# Designing a minibinder against a Halorientalis sulfurtransferase

The target is a rhodanese-related sulfurtransferase from Halorientalis, or possibly one domain of it. The site pairs an acidic stretch of helix with a neighbouring patch of aromatic and small side chains.

Target sequence: MSNTDIEAVEVARRLETDDAAELFVLDVRKERDYAQRRIPESTNVPVYEDLLQYDYSGLENHLDELPENEEIAVVCKAGVTSARAAEFLRAQGFEAKSVRNGMHAWGRVDHDMQ

Starting binder, 65 residues: SQYEALKRRMERRIAAGRAPSREQLQRLLDFYRRPARRRGAAAGSDDDALIYRYLAGLIDEVDRQ

The predicted pose of the binder on its target:
Amino acid sequence: MSNTDIEAVEVARRLETDDAAELFVLDVRKERDYAQRRIPESTNVPVYEDLLQYDYSGLENHLDELPENEEIAVVCKAGVTSARAAEFLRAQGFEAKSVRNGMHAWGRVDHDMQ
Amino acid sequence: SQYEALKRRMERRIAAGRAPSREQLQRLLDFYRRPARRRGAAAGSDDDALIYRYLAGLIDEVDRQ
């Protein structure tokens, strides 16, 4: 499995445990989609359309808000724009991975844990 | 712009005594040089050239120290 991806089930596990390694969940979707449903305790930086165009300026403006000492799980709807964001963040020196299959995968994990 | 955002953040880091290492600068330079941006990005982005020149200049400055 790719070292640049993290599974939604692993995100769920990390959020429910007291493991020493902290996980910061960054949601790059549009504000409207984030407001409707989101991973608990995630942070929204709505740069979806920027990422579609490989424009990282919006995300660049928010880098000072991101943890340098924690793993960052980046989520979008299906995993495409979050993979671009995670790659950019890794170039910036962050420990960033993309949530594989995005909120589609999260939705299945969240449902199964009812 | 991407150039202005990158430059502004870099200047803040340098002013705060958190100047990036040569390795970090090289990683950024490599990111902005990769051909994948051309396949999916808007054609003819002048920001990439500005970013490259800026980062190369920072690397040169580090190498002179």

All structures here are computed, and every verdict on binding is a prediction from the modeled interface, not a measurement.

At the start, the binder's helix 1 runs along the target from Y54 to D64, while its helix 2 covers target Y56, E87, F88, A91 and Q92. Each step modifies the best design so far, called the baseline, and is compared with it. Replacements always refer to the binder.

## Helix 1 and the rim around target Y54

Step 1 builds S1T, R9E and F31L into the baseline, and the variant is predicted to be the weaker binder. It has no reliable docked position. Binder S1, at the chain's tip, only grazes target S57, but R9 in helix 1 lies against target L63 and forms a salt bridge with D64, and F31 in helix 2 covers target Y56, E87, F88 and A91. An acid facing D64 and a smaller side chain on the aromatic patch are both plausible costs.

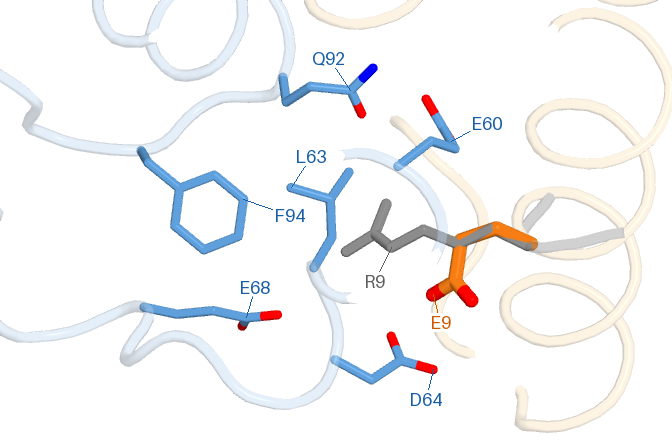
R9E near target E60, L63 and D64, with the old side chain gray, the new one orange and target residues blue. Each close-up shows one of several predicted models, with close polar atoms joined by dashes; only those that persist from model to model count as bonds in the text.

If you make Q2E in step 2, predicted binding falls sharply, and the model cannot place the binder with confidence. Binder Q2, early in helix 1, hydrogen-bonds to the backbone of target Y54 and Y56 and rests against D55 and S57. Glutamate keeps the shape, so the likely trouble is its negative charge beside D55, along with the loss of a hydrogen-bond donor.

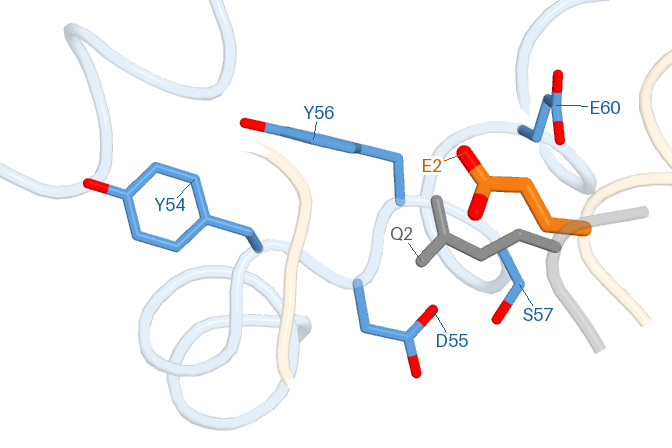
Q2E beside target Y54, D55, Y56 and S57.

For step 3, A36F, the binding outlook is likely neutral. Binder A36 in helix 2 just brushes target Y54, and the phenylalanine finds no lasting partner. Binder R39 settles against Y54 while Q2 leaves target S57. The added bulk apparently misses the interface, and the baseline stays.

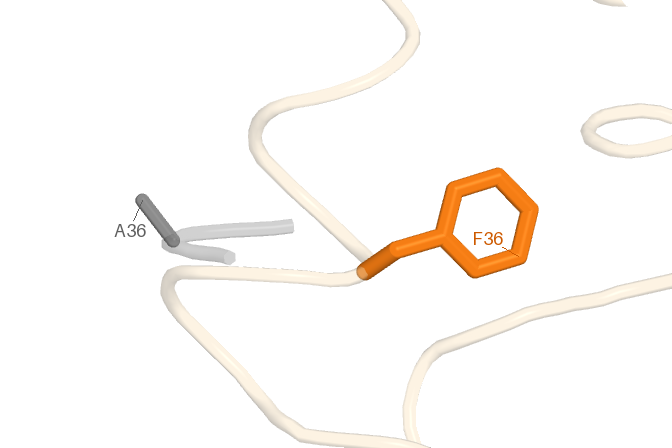
A36F, with no target residue close enough to be drawn.

Step 4 introduces R9Y, A36M and G40F, giving a much weaker predicted binder with no dependable pose. Tyrosine removes the charge that binder R9 offers target D64. The other replacements enlarge A36 and the loop residue G40, both at the fringe of target Y54. Losing glycine's flexibility could also strain that loop, but the effects cannot be separated.

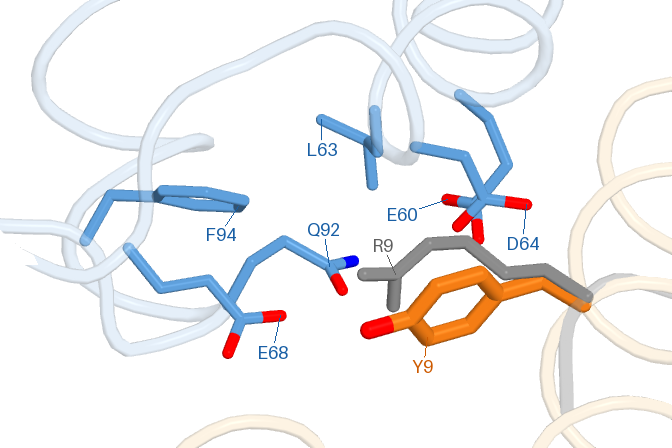
R9Y facing target E60, L63 and D64.

With R9K and A42P in step 5, predicted binding stays put. The binder docks differently, however. Its K9 pairs with target D50 and D55 instead of D64, and P42, in the loop after helix 2, rests on target Y54 where alanine skimmed Q53. This result therefore says little about lysine in the original pose, and neither replacement is kept.

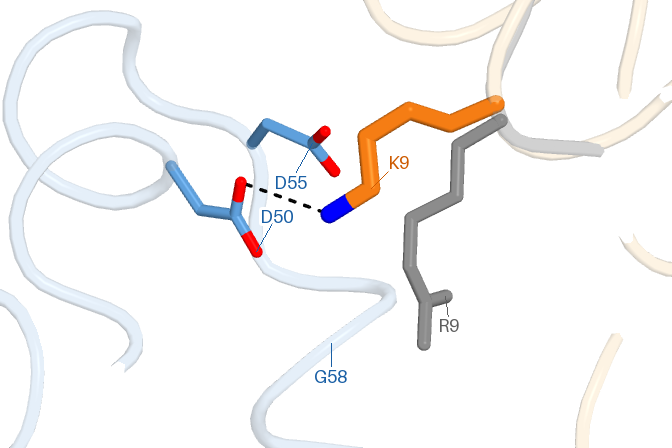
R9K with target D50, D55 and G58.

## The aromatic patch and target E87

Step 6 combines A5I and F31M, and the binding outlook is likely negative. No convincing complex emerges. Binder A5 in helix 1 sits against target S57 and E60, where a branched side chain may not fit. Methionine at 31 remains hydrophobic but lacks the flat ring that meets target Y56 and F88. Either could be responsible.

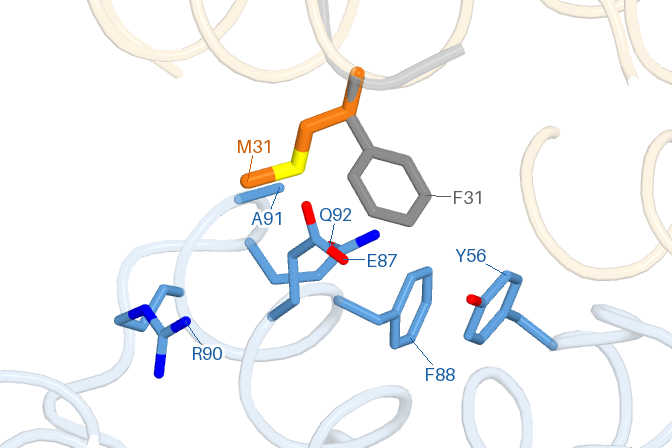
F31M at target Y56, E87, F88 and A91.

The R34V variant of step 7 is predicted to bind more weakly than the baseline, and its placement is uncertain. Binder R34 in helix 2 forms a salt bridge with target E87. Valine is short and uncharged, so this lone replacement suggests that the bridge helps hold the helix.

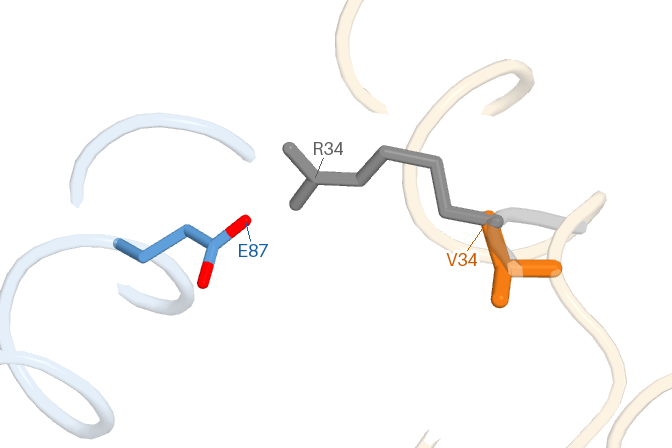
R34V opposite target E87.

## The surface from target L63 to Q92

Make R9N in step 8 and expected binding drops steeply, with no settled pose. Asparagine has neither arginine's charge for target D64 nor its long stem for lying against L63. A short polar side chain seems to offer this surface too little.

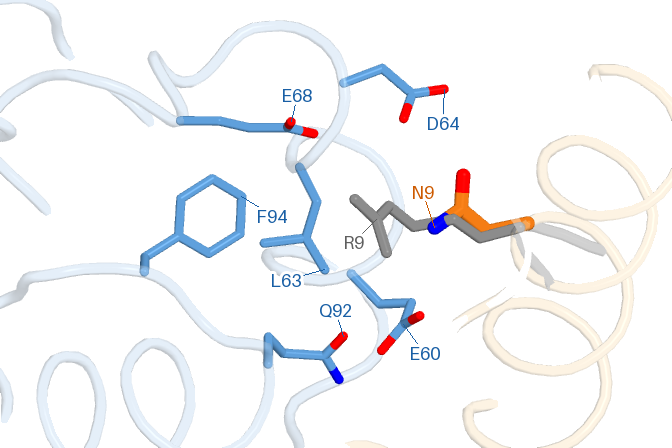
R9N near target E60, L63 and D64.

For L6A, R9Y and Y52L in step 9, the binding outlook is likely positive. Binder Y9 gives up the salt bridge but spreads over target E60, L63 and D64, while R18, in the loop after helix 1, now bridges to D64. Binder A6 only grazes target E60, against which leucine packed, and position 52 in helix 3 stays off the interface. Binder Q2 loses its hold on target Y54 and S57, and A5 leaves E60.

Since R9Y also appears in step 4, its context evidently matters. The smaller residue one turn away at 6 may make room for the ring, though no variant tests that alone. All three replacements enter the baseline.

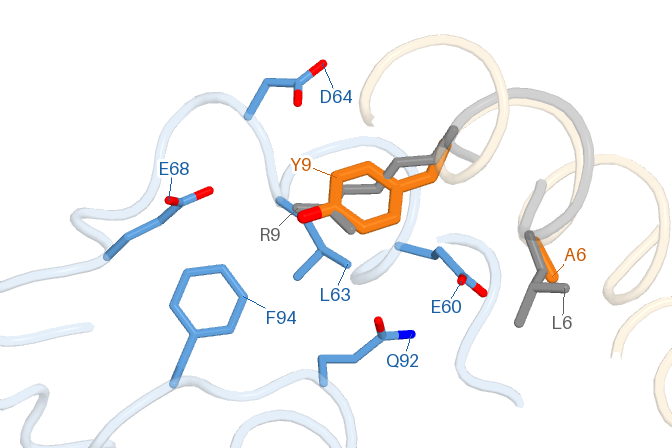
R9Y and L6A beside target E60, L63 and D64.

Step 10 applies Y9L and R27Q to this baseline, producing a far weaker predicted binder that the model cannot dock reliably. Leucine offers less surface than binder Y9 presents to target E60, L63 and D64, and has no polar tip. Glutamine shortens and neutralizes binder R27, which lies against target A91 from helix 2. The loss could come from either helix.

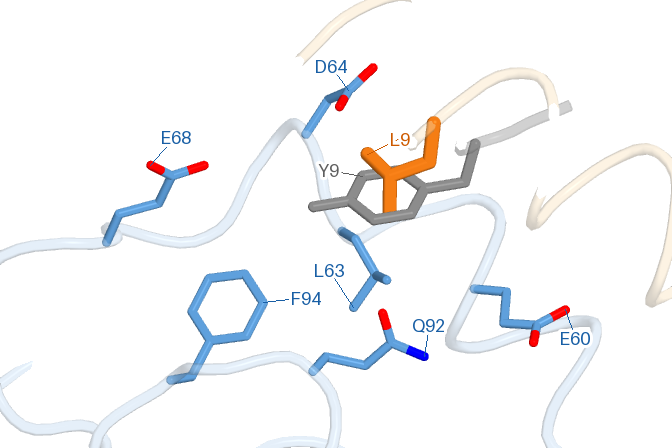
Y9L facing target E60, L63 and D64.

If you make R13H, R27K and R34K in step 11, predicted binding goes down heavily. The pose becomes uncertain. Binder R13 in helix 1 has only slight contact with target Q92, R27 rests on A91, and R34 both packs against and pairs with E87. The lysines preserve charge, so arginine's reach or broad tip may matter, although histidine also removes most of the charge at 13.

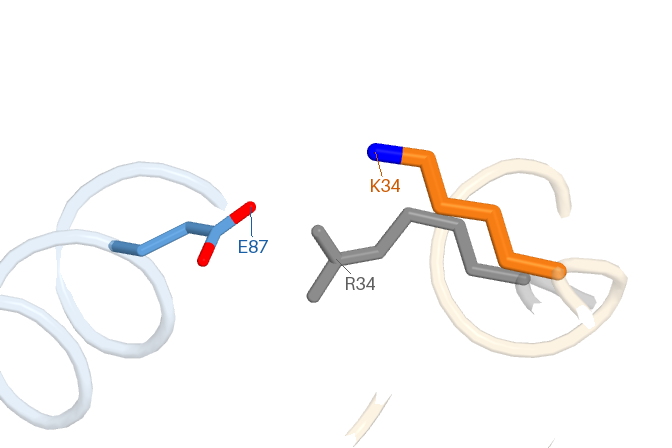
R34K opposite target E87.

Step 12 pairs M10Q with P35A, and the binding outlook is strongly positive. Neither original residue has a steady target contact. Binder Q10 in helix 1 now hydrogen-bonds to target Q92, and A35 in helix 2 lightly meets Y54 and Y56. Binder Y9 also reaches Q92, R38 packs against target Y54, and R39 bonds to that residue's backbone.

Proline disrupts helical hydrogen bonding, so removing it may let the end of helix 2 lie closer to the target. The credit cannot be divided, and both replacements join the baseline.

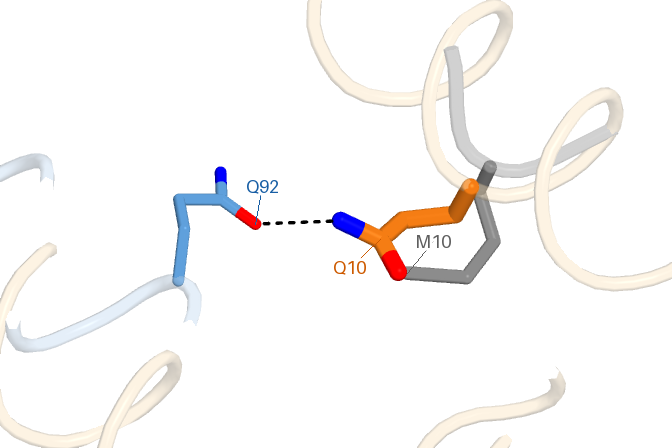
M10Q beside target Q92.

The step 13 variant, with R8K, Q10L and L28E, is expected to bind far more weakly. It lacks a trustworthy pose. Binder R8 in helix 1 is only marginally in contact with target N61, but leucine at 10 cannot keep the hydrogen bond to target Q92. Glutamate also puts a charge where binder L28 in helix 2 packs on A91 and Q92, and burying it there would probably be costly.

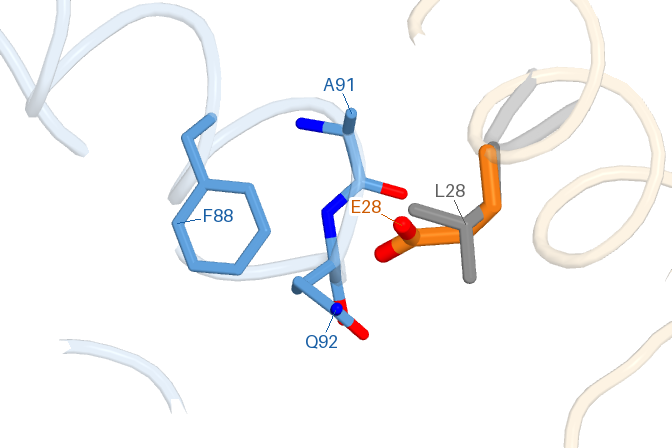
L28E near target F88, A91 and Q92.

## The Y54 loop and the acids D64 and E68

With Q2M, A5Q and R12V in step 14, predicted binding declines sharply and no clear docking remains. All three lie in helix 1. Methionine removes binder Q2's amide beside target D55, glutamine may crowd the spot where A5 meets target S57, and valine cannot maintain R12's salt bridge to target D64.

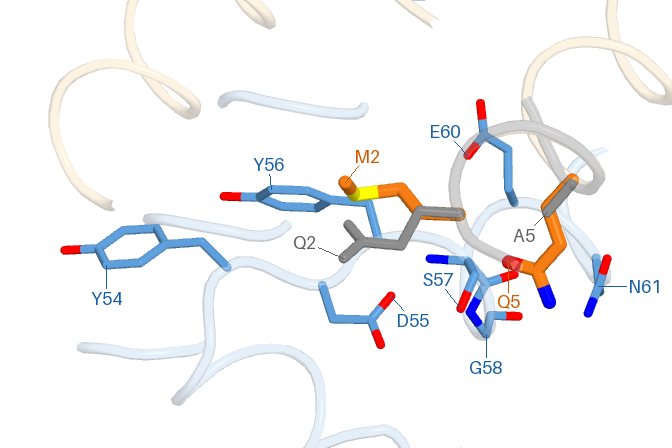
A5Q and Q2M along target D55, Y56, S57 and E60.

For step 15, R12F and R39K, the binding outlook is strongly negative. Binder F12 makes no steady contact in place of the bridge to target D64. K39 in helix 2 still packs on target Y54 but loses arginine's backbone hydrogen bond. Binder Y9 and Q10 also let go of target Q92, and R18 of D64, suggesting that the disturbance spreads beyond the replaced positions.

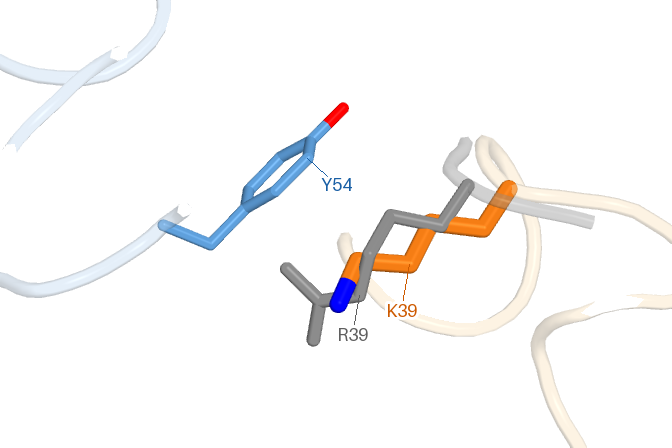
R39K beside target Y54.

Step 16 builds in R18K, F31Y and R39H, and the result is a much weaker predicted binder without a secure pose. Lysine shortens binder R18, which bridges target D64 and E68. Tyrosine adds a hydroxyl where F31 fits against target Y56, E87, F88 and A91, and histidine may fall short of the Y54 backbone that R39 reaches.

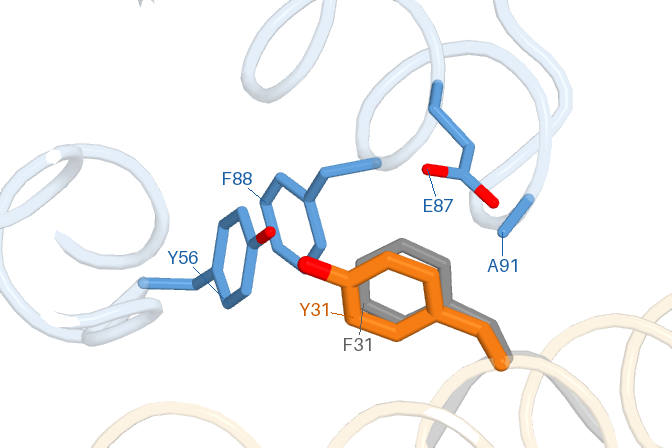
F31Y at target Y56, E87, F88 and A91.

Make A6L, Y9R and R18K in step 17, and expected binding holds about level. Restored binder R9 packs on target E60 and L63, bridges to D64 and hydrogen-bonds to Q92, while L6 merely grazes E60. Binder Q2 and A5 regain some contacts. In exchange, K18 has no steady partner, Q10 loses target Q92, and binder Y32 loses a hydrogen bond to target E60. The changes appear to cancel, and the baseline stands.

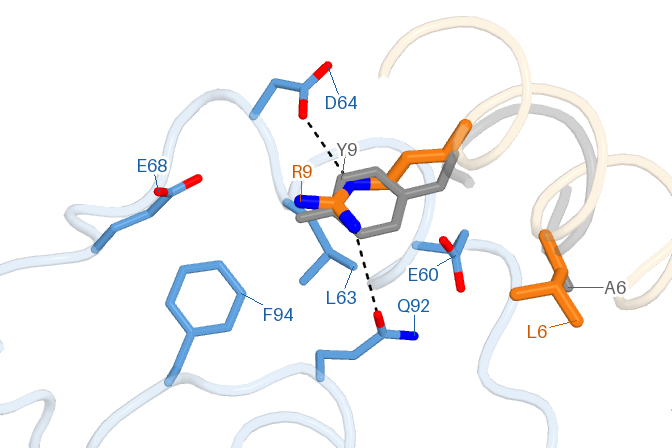
Y9R and A6L near target E60, L63, D64 and Q92.

For R18K alone in step 18, the binding outlook is likely positive, and the replacement is kept. Binder K18 retains the bridge to target E68 but not D64. Binder R13 now pairs with E68 too, and Q2 bonds to the backbone of target Y56. These adjustments may explain the gain better than the lysine's own contact does. The result also points to F31Y, R39H or their combination with K18 as the problem in step 16, and suggests that A6 with Y9 suits this background better than L6 with R9.

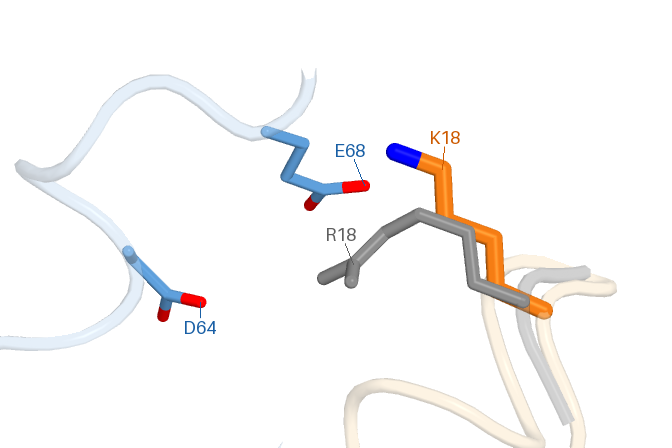
R18K beside target D64 and E68.

## The complete interface

The step 18 design is the best overall, carrying L6A, R9Y, M10Q, R18K, P35A and Y52L. Its modeled interface is confident, and it is predicted to bind far better than the start.

Final binder: SQYEAAKRYQERRIAAGKAPSREQLQRLLDFYRRAARRRGAAAGSDDDALILRYLAGLIDEVDRQ

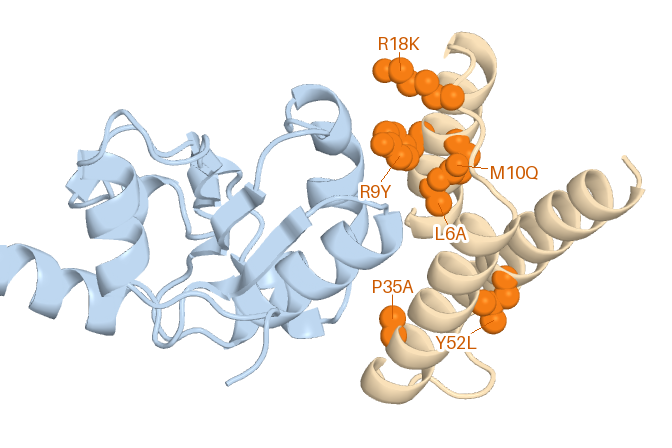
The whole final complex, with the target pale blue, the binder pale orange and side chains that differ from the start as orange spheres.

The predictions favor positive side chains facing the target's acids: binder R12 at D64, R13 and K18 at E68, and R34 and R38 at E87. Single replacements support arginine over valine at 34 and lysine over arginine at 18. Binder position 9 appears to need a long or broad side chain across target E60 and L63, preferably tyrosine with alanine at 6, though arginine also serves. Position 2 favors a neutral amide over an acid beside target D55.

On helix 2, the models favor binder F31 on the target's Y56 and F88 patch, hydrophobic L28 against A91 and Q92, Y32 bonding to E60, and R39 reaching the Y54 backbone. Q10 and A35 are favored as a pair, although Q10's bond to target Q92 is not among the final model's contacts.

The clearest replacements to avoid are glutamate at binder position 2, asparagine at 9 and valine at 34. Variants that alter F31, enlarge A5, remove R12's charge, shorten R39 or put an acid at 9 or 28 are also predicted to bind more weakly, but those warnings rest on combined replacements and are less certain.